Nanobody mutations against a phage protein

The target is a phage protein from Pseudomonadota, possibly a single domain of it: MSIVRKGVVVTGEYSGWKIVVVGDHDGDTGGYYLYLKKSDTEGFDYWFEHEAELQAQLFDFEVEWIAY

The starting nanobody, numbered sequentially rather than by an antibody scheme: EVQLVESGGGLVQAGGSLRLFCAASGFTFRNYNMAWLRQAPGKRREWVAYIFSRGNTNYADSVRDRFTISRDNAKNTVSLQMNSLKPEDTAIYFCAALRRGGLYIIEDVDTYPHWGQGTQVTVSS

Computed backbone of the complex, before any changes:
Amino acid sequence: MSIVRKGVVVTGEYSGWKIVVVGDHDGDTGGYYLYLKKSDTEGFDYWFEHEAELQAQLFDFEVEWIAY
Amino acid sequence: EVQLVESGGGLVQAGGSLRLFCAASGFTFRNYNMAWLRQAPGKRREWVAYIFSRGNTNYADSVRDRFTISRDNAKNTVSLQMNSLKPEDTAIYFCAALRRGGLYIIEDVDTYPHWGQGTQVTVSS
């Protein structure tokens, strides 16, 4: 099942944007999603085949995570 | 060759329902986000509903709770169930596609590189 983490980027170009991480390795698409959201209708929907790639991308953001 | 073919349009009385279908071919469907947009006479094309490759959805305020977008990755189709139709829903409805993994601006017509030919929906009183 999907892994979900939510937070807010706290520094840099994307400060204030919402960040949402969803795993889908057992689902229809596979891999991992990293949503970087400016609003409900605008953002980036990055997709990574492997967790290592996701973690490398996450390292570039300073995030205040809301839920564990 | 990428192809999107809409169907299911027609004439319906206000308060009625229609279900639109979009058949997709020429690309790996599960890697794409899909959308329905519409263009009423004399108006610019506007976004209606959006479904990400993962299956999560978003709707324009004017259709929220009346329209439902869904996708079938096994059949390479996206559909739009339209309930409680109003005369202002009269428009040509277009299926559009955008590959996942990048910038999305759901409301921006120019963000979508792939379009169907459209299907007419007419809602009469």

Every structure and binding outcome here is computed, and none is measured.

1. Problem: Leu103, in the binder's CDR3 loop, rests against target Phe44. What does Leu103Tyr do? Solution: By the model, the candidate is more likely to bind, and it becomes the baseline. Tyrosine keeps that contact, reaches target Glu42 and Gly43, and hydrogen-bonds to Glu42. Its ring probably covers this target strand better.

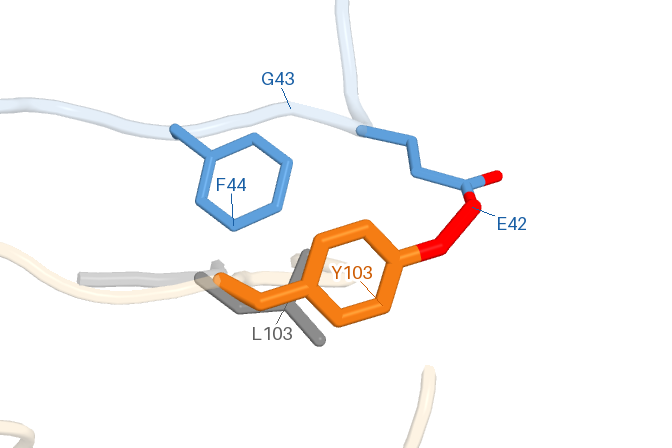
Leu103Tyr, with the old side chain gray, the new one orange, and target Glu42, Gly43 and Phe44 blue. Only one of the repeated predictions is pictured each time, with dashes for its possible hydrogen bonds; a bond that most other predictions lack is treated as absent in the text.

2. Problem: Binder Tyr103 now spans target Glu42 to Phe44. How does Tyr103Val compare? Solution: Binding becomes far less likely in the model. Valine touches only Phe44, and binder Glu107 loses its hydrogen bond to target Thr41. The short, branched side chain seems a poor fit along the strand.

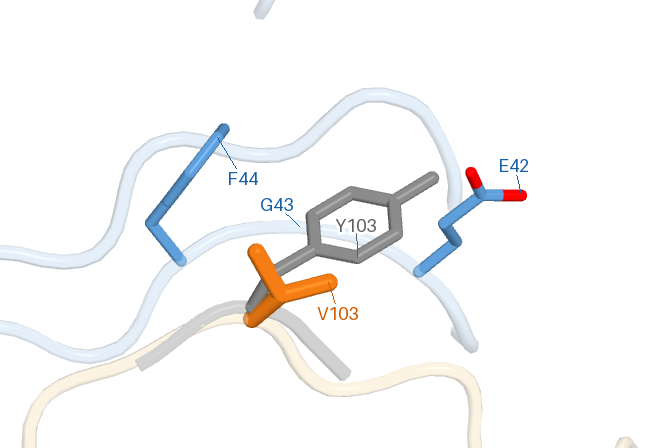
Tyr103Val beside target Glu42, Gly43 and Phe44.

3. Problem: The backbones of binder Gly101 and Ile106 hydrogen-bond to target Asp45 and Thr41, respectively, and Ile106 also leans on Thr41. What follows from Gly101Thr with Ile106Ser? Solution: The model rates this candidate far less likely to bind. It cannot place the nanobody reliably, so no contacts explain the result, and neither mutation can be singled out.

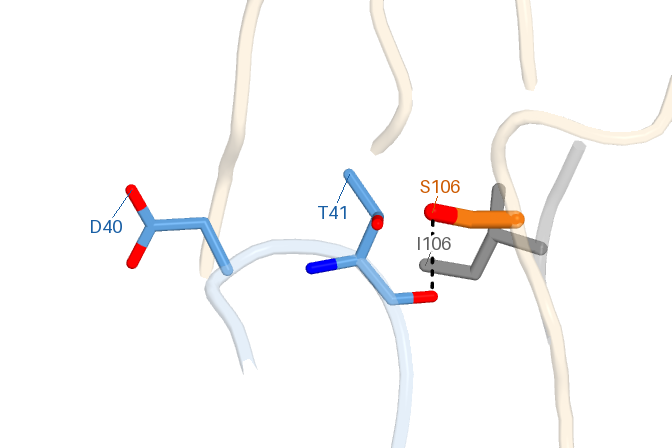
Ile106Ser near target Asp40 and Thr41.

4. Problem: Binder Tyr103 lies along target Glu42 to Phe44, hydrogen-bonding to Glu42. What about Tyr103Trp? Solution: This candidate is predicted less likely to bind. Tryptophan retains those interactions and adds target Trp17, while binder Asn73 meets target Asp28. The contacts do not explain the decline, though the larger ring may fit awkwardly.

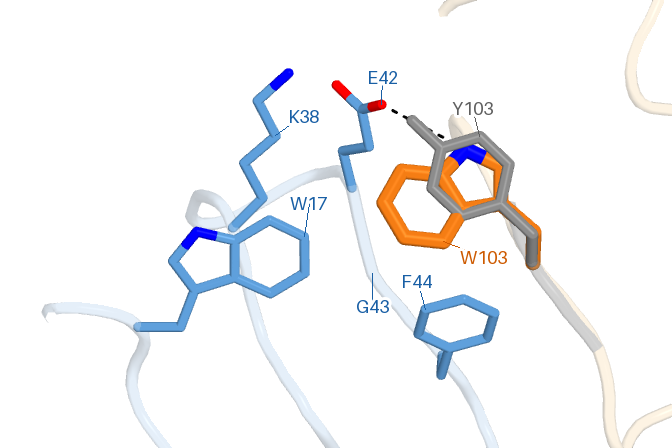
Tyr103Trp among target Trp17, Glu42, Gly43 and Phe44.

5. Problem: Binder Tyr103 covers target Glu42 to Phe44, and its neighbor Tyr104 covers Thr41 to Asp45. How does Tyr103Gly with Tyr104Phe fare? Solution: The pair makes binding less likely, by the model. Phe104 preserves the tyrosine's contacts, but Gly103 only grazes the strand, and binder Asn58 loses its hydrogen bond to the target's Asp40 backbone. The missing ring at 103 is a plausible cause, though not an isolated one.

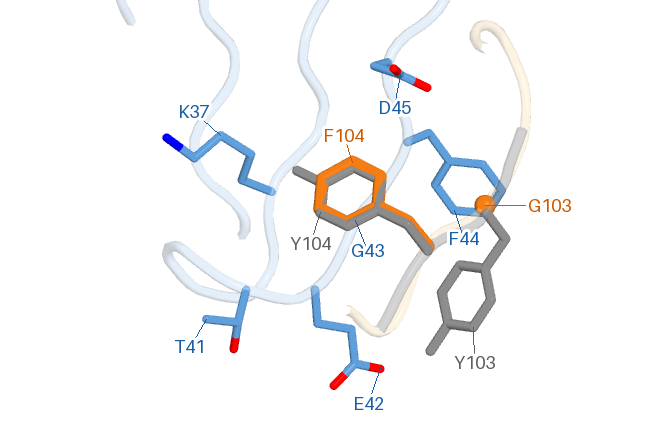
Tyr103Gly and Tyr104Phe along target Thr41 to Asp45.

6. Problem: Asn33, in the binder's CDR1, hydrogen-bonds to target Asp45. What does Asn33Ser change? Solution: Predicted binding is about as likely as before, and the baseline stays. Serine scarcely reaches Asp45, and binder Gly101 and Gly102 lose some backbone hydrogen bonding to it. These particular bonds appear dispensable here.

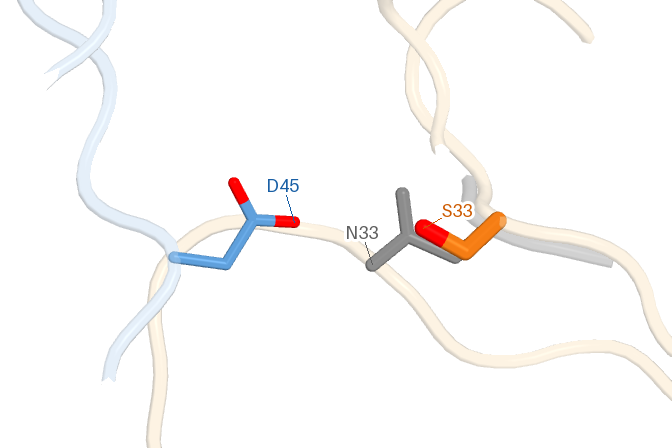
Asn33Ser next to target Asp45.

7. Problem: Arg54, in the binder's CDR2, touches target Val22 and Tyr33 and hydrogen-bonds to Tyr35, while binder Ile106 sits against target Thr41. What comes of Arg54Met with Ile106Met? Solution: The model finds this candidate more likely to bind, and both mutations enter the baseline. Met54 nestles among target Met1, Val22, Tyr33 and Tyr35, and Met106 keeps the isoleucine's contacts. Binder Tyr103 gains target Trp17, while binder Asn73 loses a hydrogen bond to target Asp28. The largely nonpolar patch may suit methionine better than charged arginine, but the credit belongs to the pair.

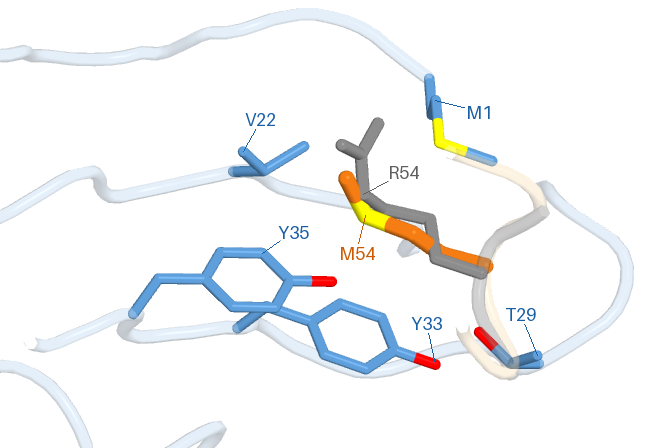
Arg54Met among target Met1, Val22, Tyr33 and Tyr35.

8. Problem: Binder Phe52 contacts target Tyr35 and Asp45, and binder Met106 contacts target Thr41. Where does Phe52Tyr with Met106Ser lead? Solution: The candidate is far less likely to bind, by the model. Tyr52 loses Asp45, and Ser106 keeps its backbone pairing but trades packing against Thr41 for a hydrogen bond. Binder Gly102 and Tyr103 also lose contacts. Either the added hydroxyl at 52 or the smaller side chain at 106 could be responsible.

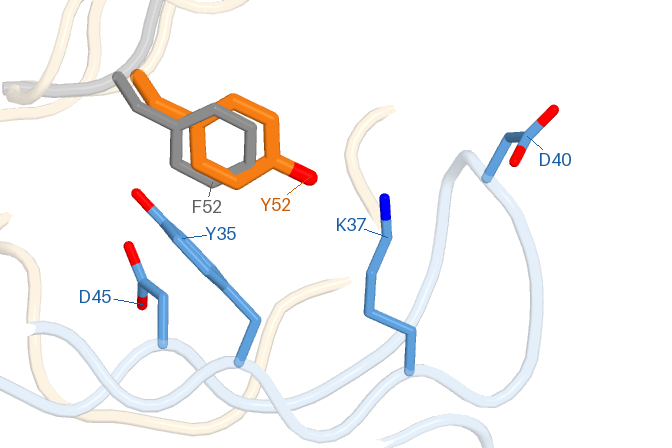
Phe52Tyr near target Tyr35, Lys37, Asp40 and Asp45.

9. Problem: Binder Tyr104 stretches over target Thr41 to Asp45, and binder Ile105 touches target Glu42. What is the effect of Tyr104Trp with Ile105Val? Solution: Modelled binding is less likely. Val105 still meets Glu42. Trp104 adds hydrogen bonds to target Gly43 and Asp45 but stops packing against Asp45, and binder Tyr103 leaves target Trp17. The bulkier ring may shift the loop, although valine's share is unknown.

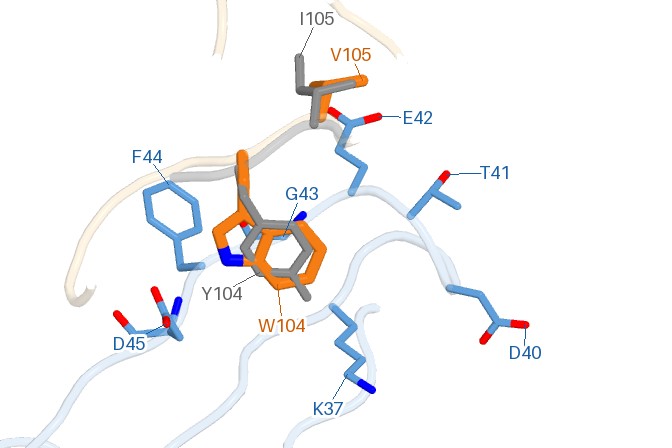
Tyr104Trp and Ile105Val along target Asp40 to Asp45.

10. Problem: Binder Ile105 lies against target Glu42. What happens with Ile105Ser? Solution: The candidate is computed to be more likely to bind and becomes the baseline. Serine only brushes target Thr41 and Glu42. Binder Asn73 regains its hydrogen bond to target Asp28, while binder Tyr103 loses target Trp17 and Gly43. Perhaps a small polar group is more comfortable than a hydrocarbon beside the charged glutamate.

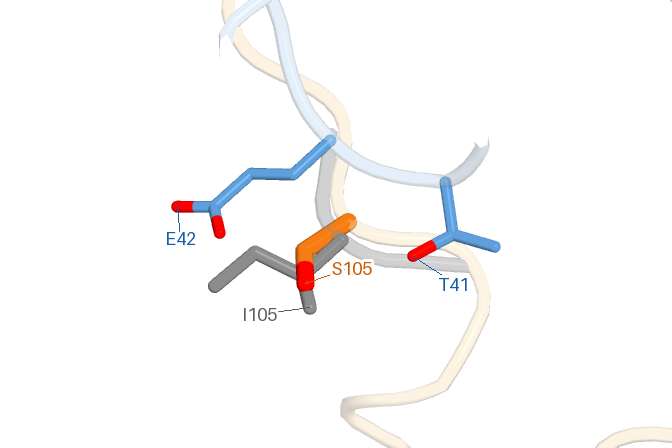
Ile105Ser beside target Thr41 and Glu42.

11. Problem: Binder Tyr104 covers target Thr41 to Asp45 and pairs with the Gly43 backbone. What does Tyr104Trp do alone? Solution: By the model, binding is far less likely. Tryptophan keeps these contacts, reaches target Lys37 and hydrogen-bonds to the target's Phe44 backbone, but binder Phe52 loses target Asp45. Crowding is possible, though the contacts hardly explain so large a drop.

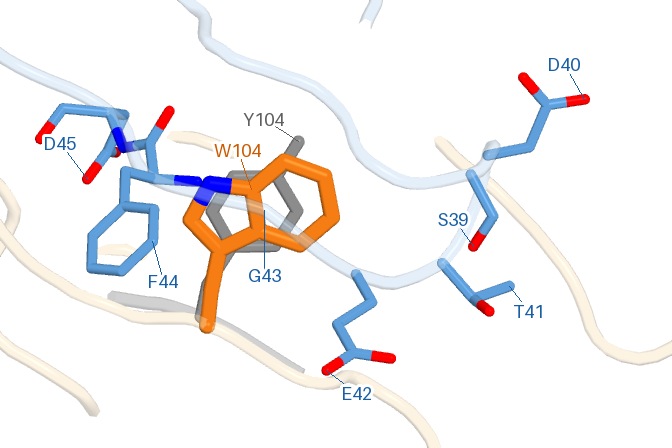
Tyr104Trp along target Ser39 to Asp45.

12. Problem: Arg30, in the binder's CDR1, skims target Asp28 and Thr29, while binder Tyr104 lies across target Thr41 to Asp45. How does Arg30Ser with Tyr104Leu turn out? Solution: The prediction is a candidate far less likely to bind. Ser30 remains peripheral. Leu104 keeps the backbone pairing but rests only against Asp45, although binder Tyr103 and Ser105 gain contacts. Lost coverage at 104 is the likelier cause, without excluding position 30.

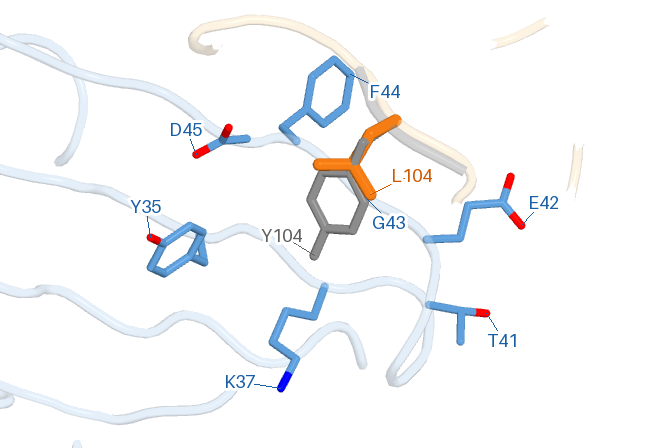
Tyr104Leu near target Tyr35, Lys37 and Thr41 to Asp45.

13. Problem: Binder Tyr103 touches target Glu42 and Phe44 and hydrogen-bonds to Glu42. What does the reversion Tyr103Leu do in this baseline? Solution: It leaves the nanobody less likely to bind, by the model. Leucine reaches only Phe44, again suggesting that contact with Glu42 is useful here.

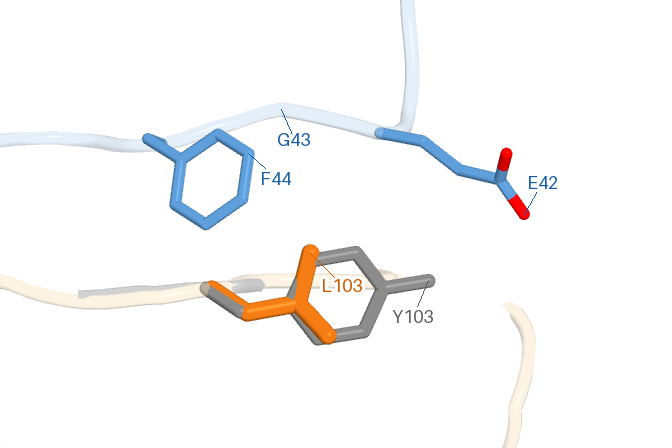
Tyr103Leu beside target Glu42, Gly43 and Phe44.

14. Problem: Binder Arg100 lies against target Tyr33 and Trp47 and hydrogen-bonds to Tyr33, while binder Tyr103 engages target Glu42 and Phe44. What of Arg100Tyr with Tyr103Phe? Solution: The model judges binding less likely. Both new rings keep the packing but lack the former hydrogen bonds. Binder Ser105 gains a hydrogen bond to Glu42, while binder Phe52, Asn56 and Gly102 lose contacts. Either mutation could account for the result.

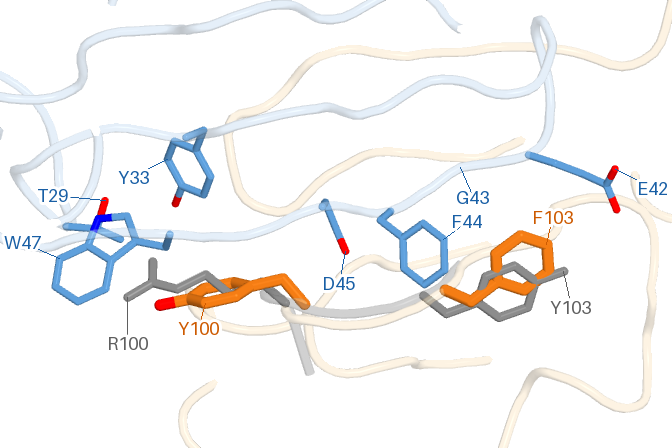
Arg100Tyr and Tyr103Phe with target Tyr33, Glu42, Phe44 and Trp47.

15. Problem: Binder Met54 sits among target Met1, Val22, Tyr33 and Tyr35. How does Met54Trp compare? Solution: The candidate comes out less likely to bind in the model. Tryptophan touches the same residues and hydrogen-bonds to Tyr35, but binder Asn56 loses its own bond to Tyr35, and binder Phe52 loses target Asp45. A large, rigid ring may displace its neighbors.

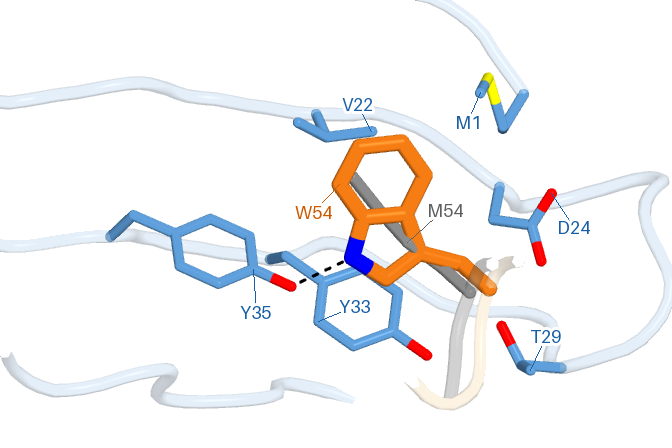
Met54Trp among target Met1, Val22, Tyr33 and Tyr35.

16. Problem: Binder Tyr103 contacts target Glu42 and Phe44, with a hydrogen bond to Glu42. What does Tyr103Phe do alone? Solution: By the model, the candidate is about equally likely to bind, and the baseline keeps tyrosine. Phenylalanine covers target Glu42 to Phe44 without that bond. Binder Ser105 now bonds to Glu42, while binder Asn73 and Gly102 lose hydrogen bonds. The ring seems to matter more than its hydroxyl, though serine may compensate.

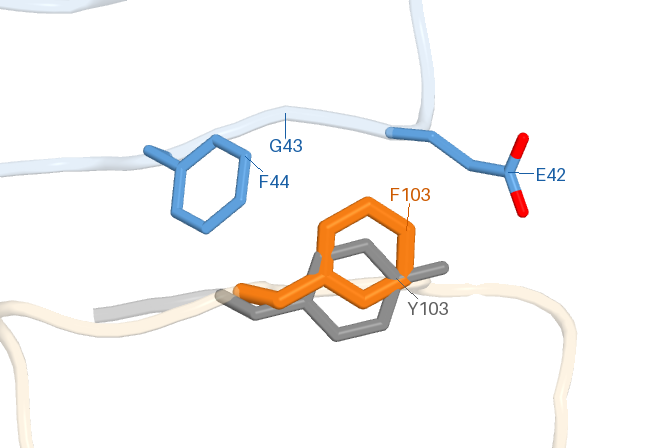
Tyr103Phe beside target Glu42, Gly43 and Phe44.

17. Problem: Binder Arg100 touches target Tyr33 and Trp47, hydrogen-bonding to the former. What results from Arg100Tyr by itself? Solution: Binding is predicted to be less likely. Tyrosine retains only target Trp47, and binder Phe52 and Asn56 lose their respective links to target Asp45 and Tyr35. Arginine's long, hydrogen-bonding side chain probably suits this site better, which would also explain candidate 14.

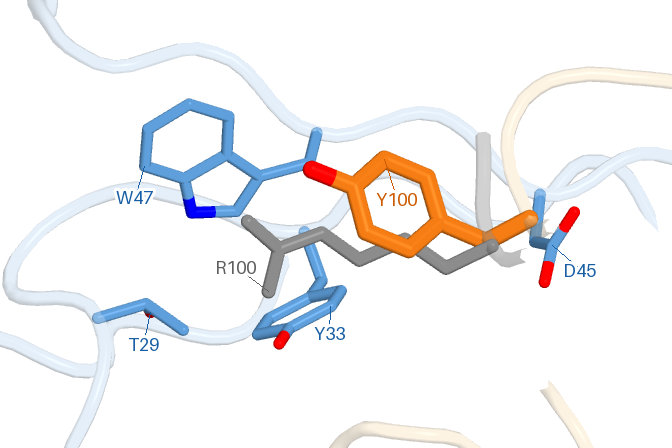
Arg100Tyr near target Tyr33, Asp45 and Trp47.

The best design is candidate 10, carrying Arg54Met, Leu103Tyr, Ile105Ser and Ile106Met. By the model, it is far more likely to bind than the starting nanobody, and its interface is predicted with confidence.

Its sequence: EVQLVESGGGLVQAGGSLRLFCAASGFTFRNYNMAWLRQAPGKRREWVAYIFSMGNTNYADSVRDRFTISRDNAKNTVSLQMNSLKPEDTAIYFCAALRRGGYYSMEDVDTYPHWGQGTQVTVSS

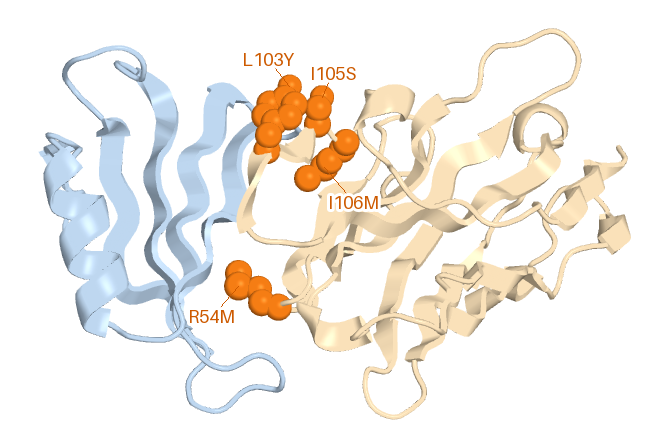
The final complex, with the target pale blue, the binder pale orange and the side chains that differ from the start as orange spheres.

What does this target want from a binder? The predictions favor a CDR3 laid along target Thr41 to Asp45, held by backbone hydrogen bonds from binder positions 101, 102, 104 and 106. On the binder, they favor tyrosine or phenylalanine at 103, tyrosine at 104, a small polar serine at 105, and arginine at 100 against target Tyr33 and Trp47. In CDR2, Phe52 and a flexible, nonpolar Met54 cover the patch around target Tyr35, though the gain from Met54 is seen only together with Met106.

The predictions argue against tryptophan at binder positions 54, 103 and 104, valine or leucine at 103, and tyrosine at 100. Binder Tyr52, Thr101, Gly103, Leu104 and Ser106 are also suspect, but appear only alongside other mutations. Overall, the model seems to favor side chains of fitting size and polarity over those that simply touch more of the target.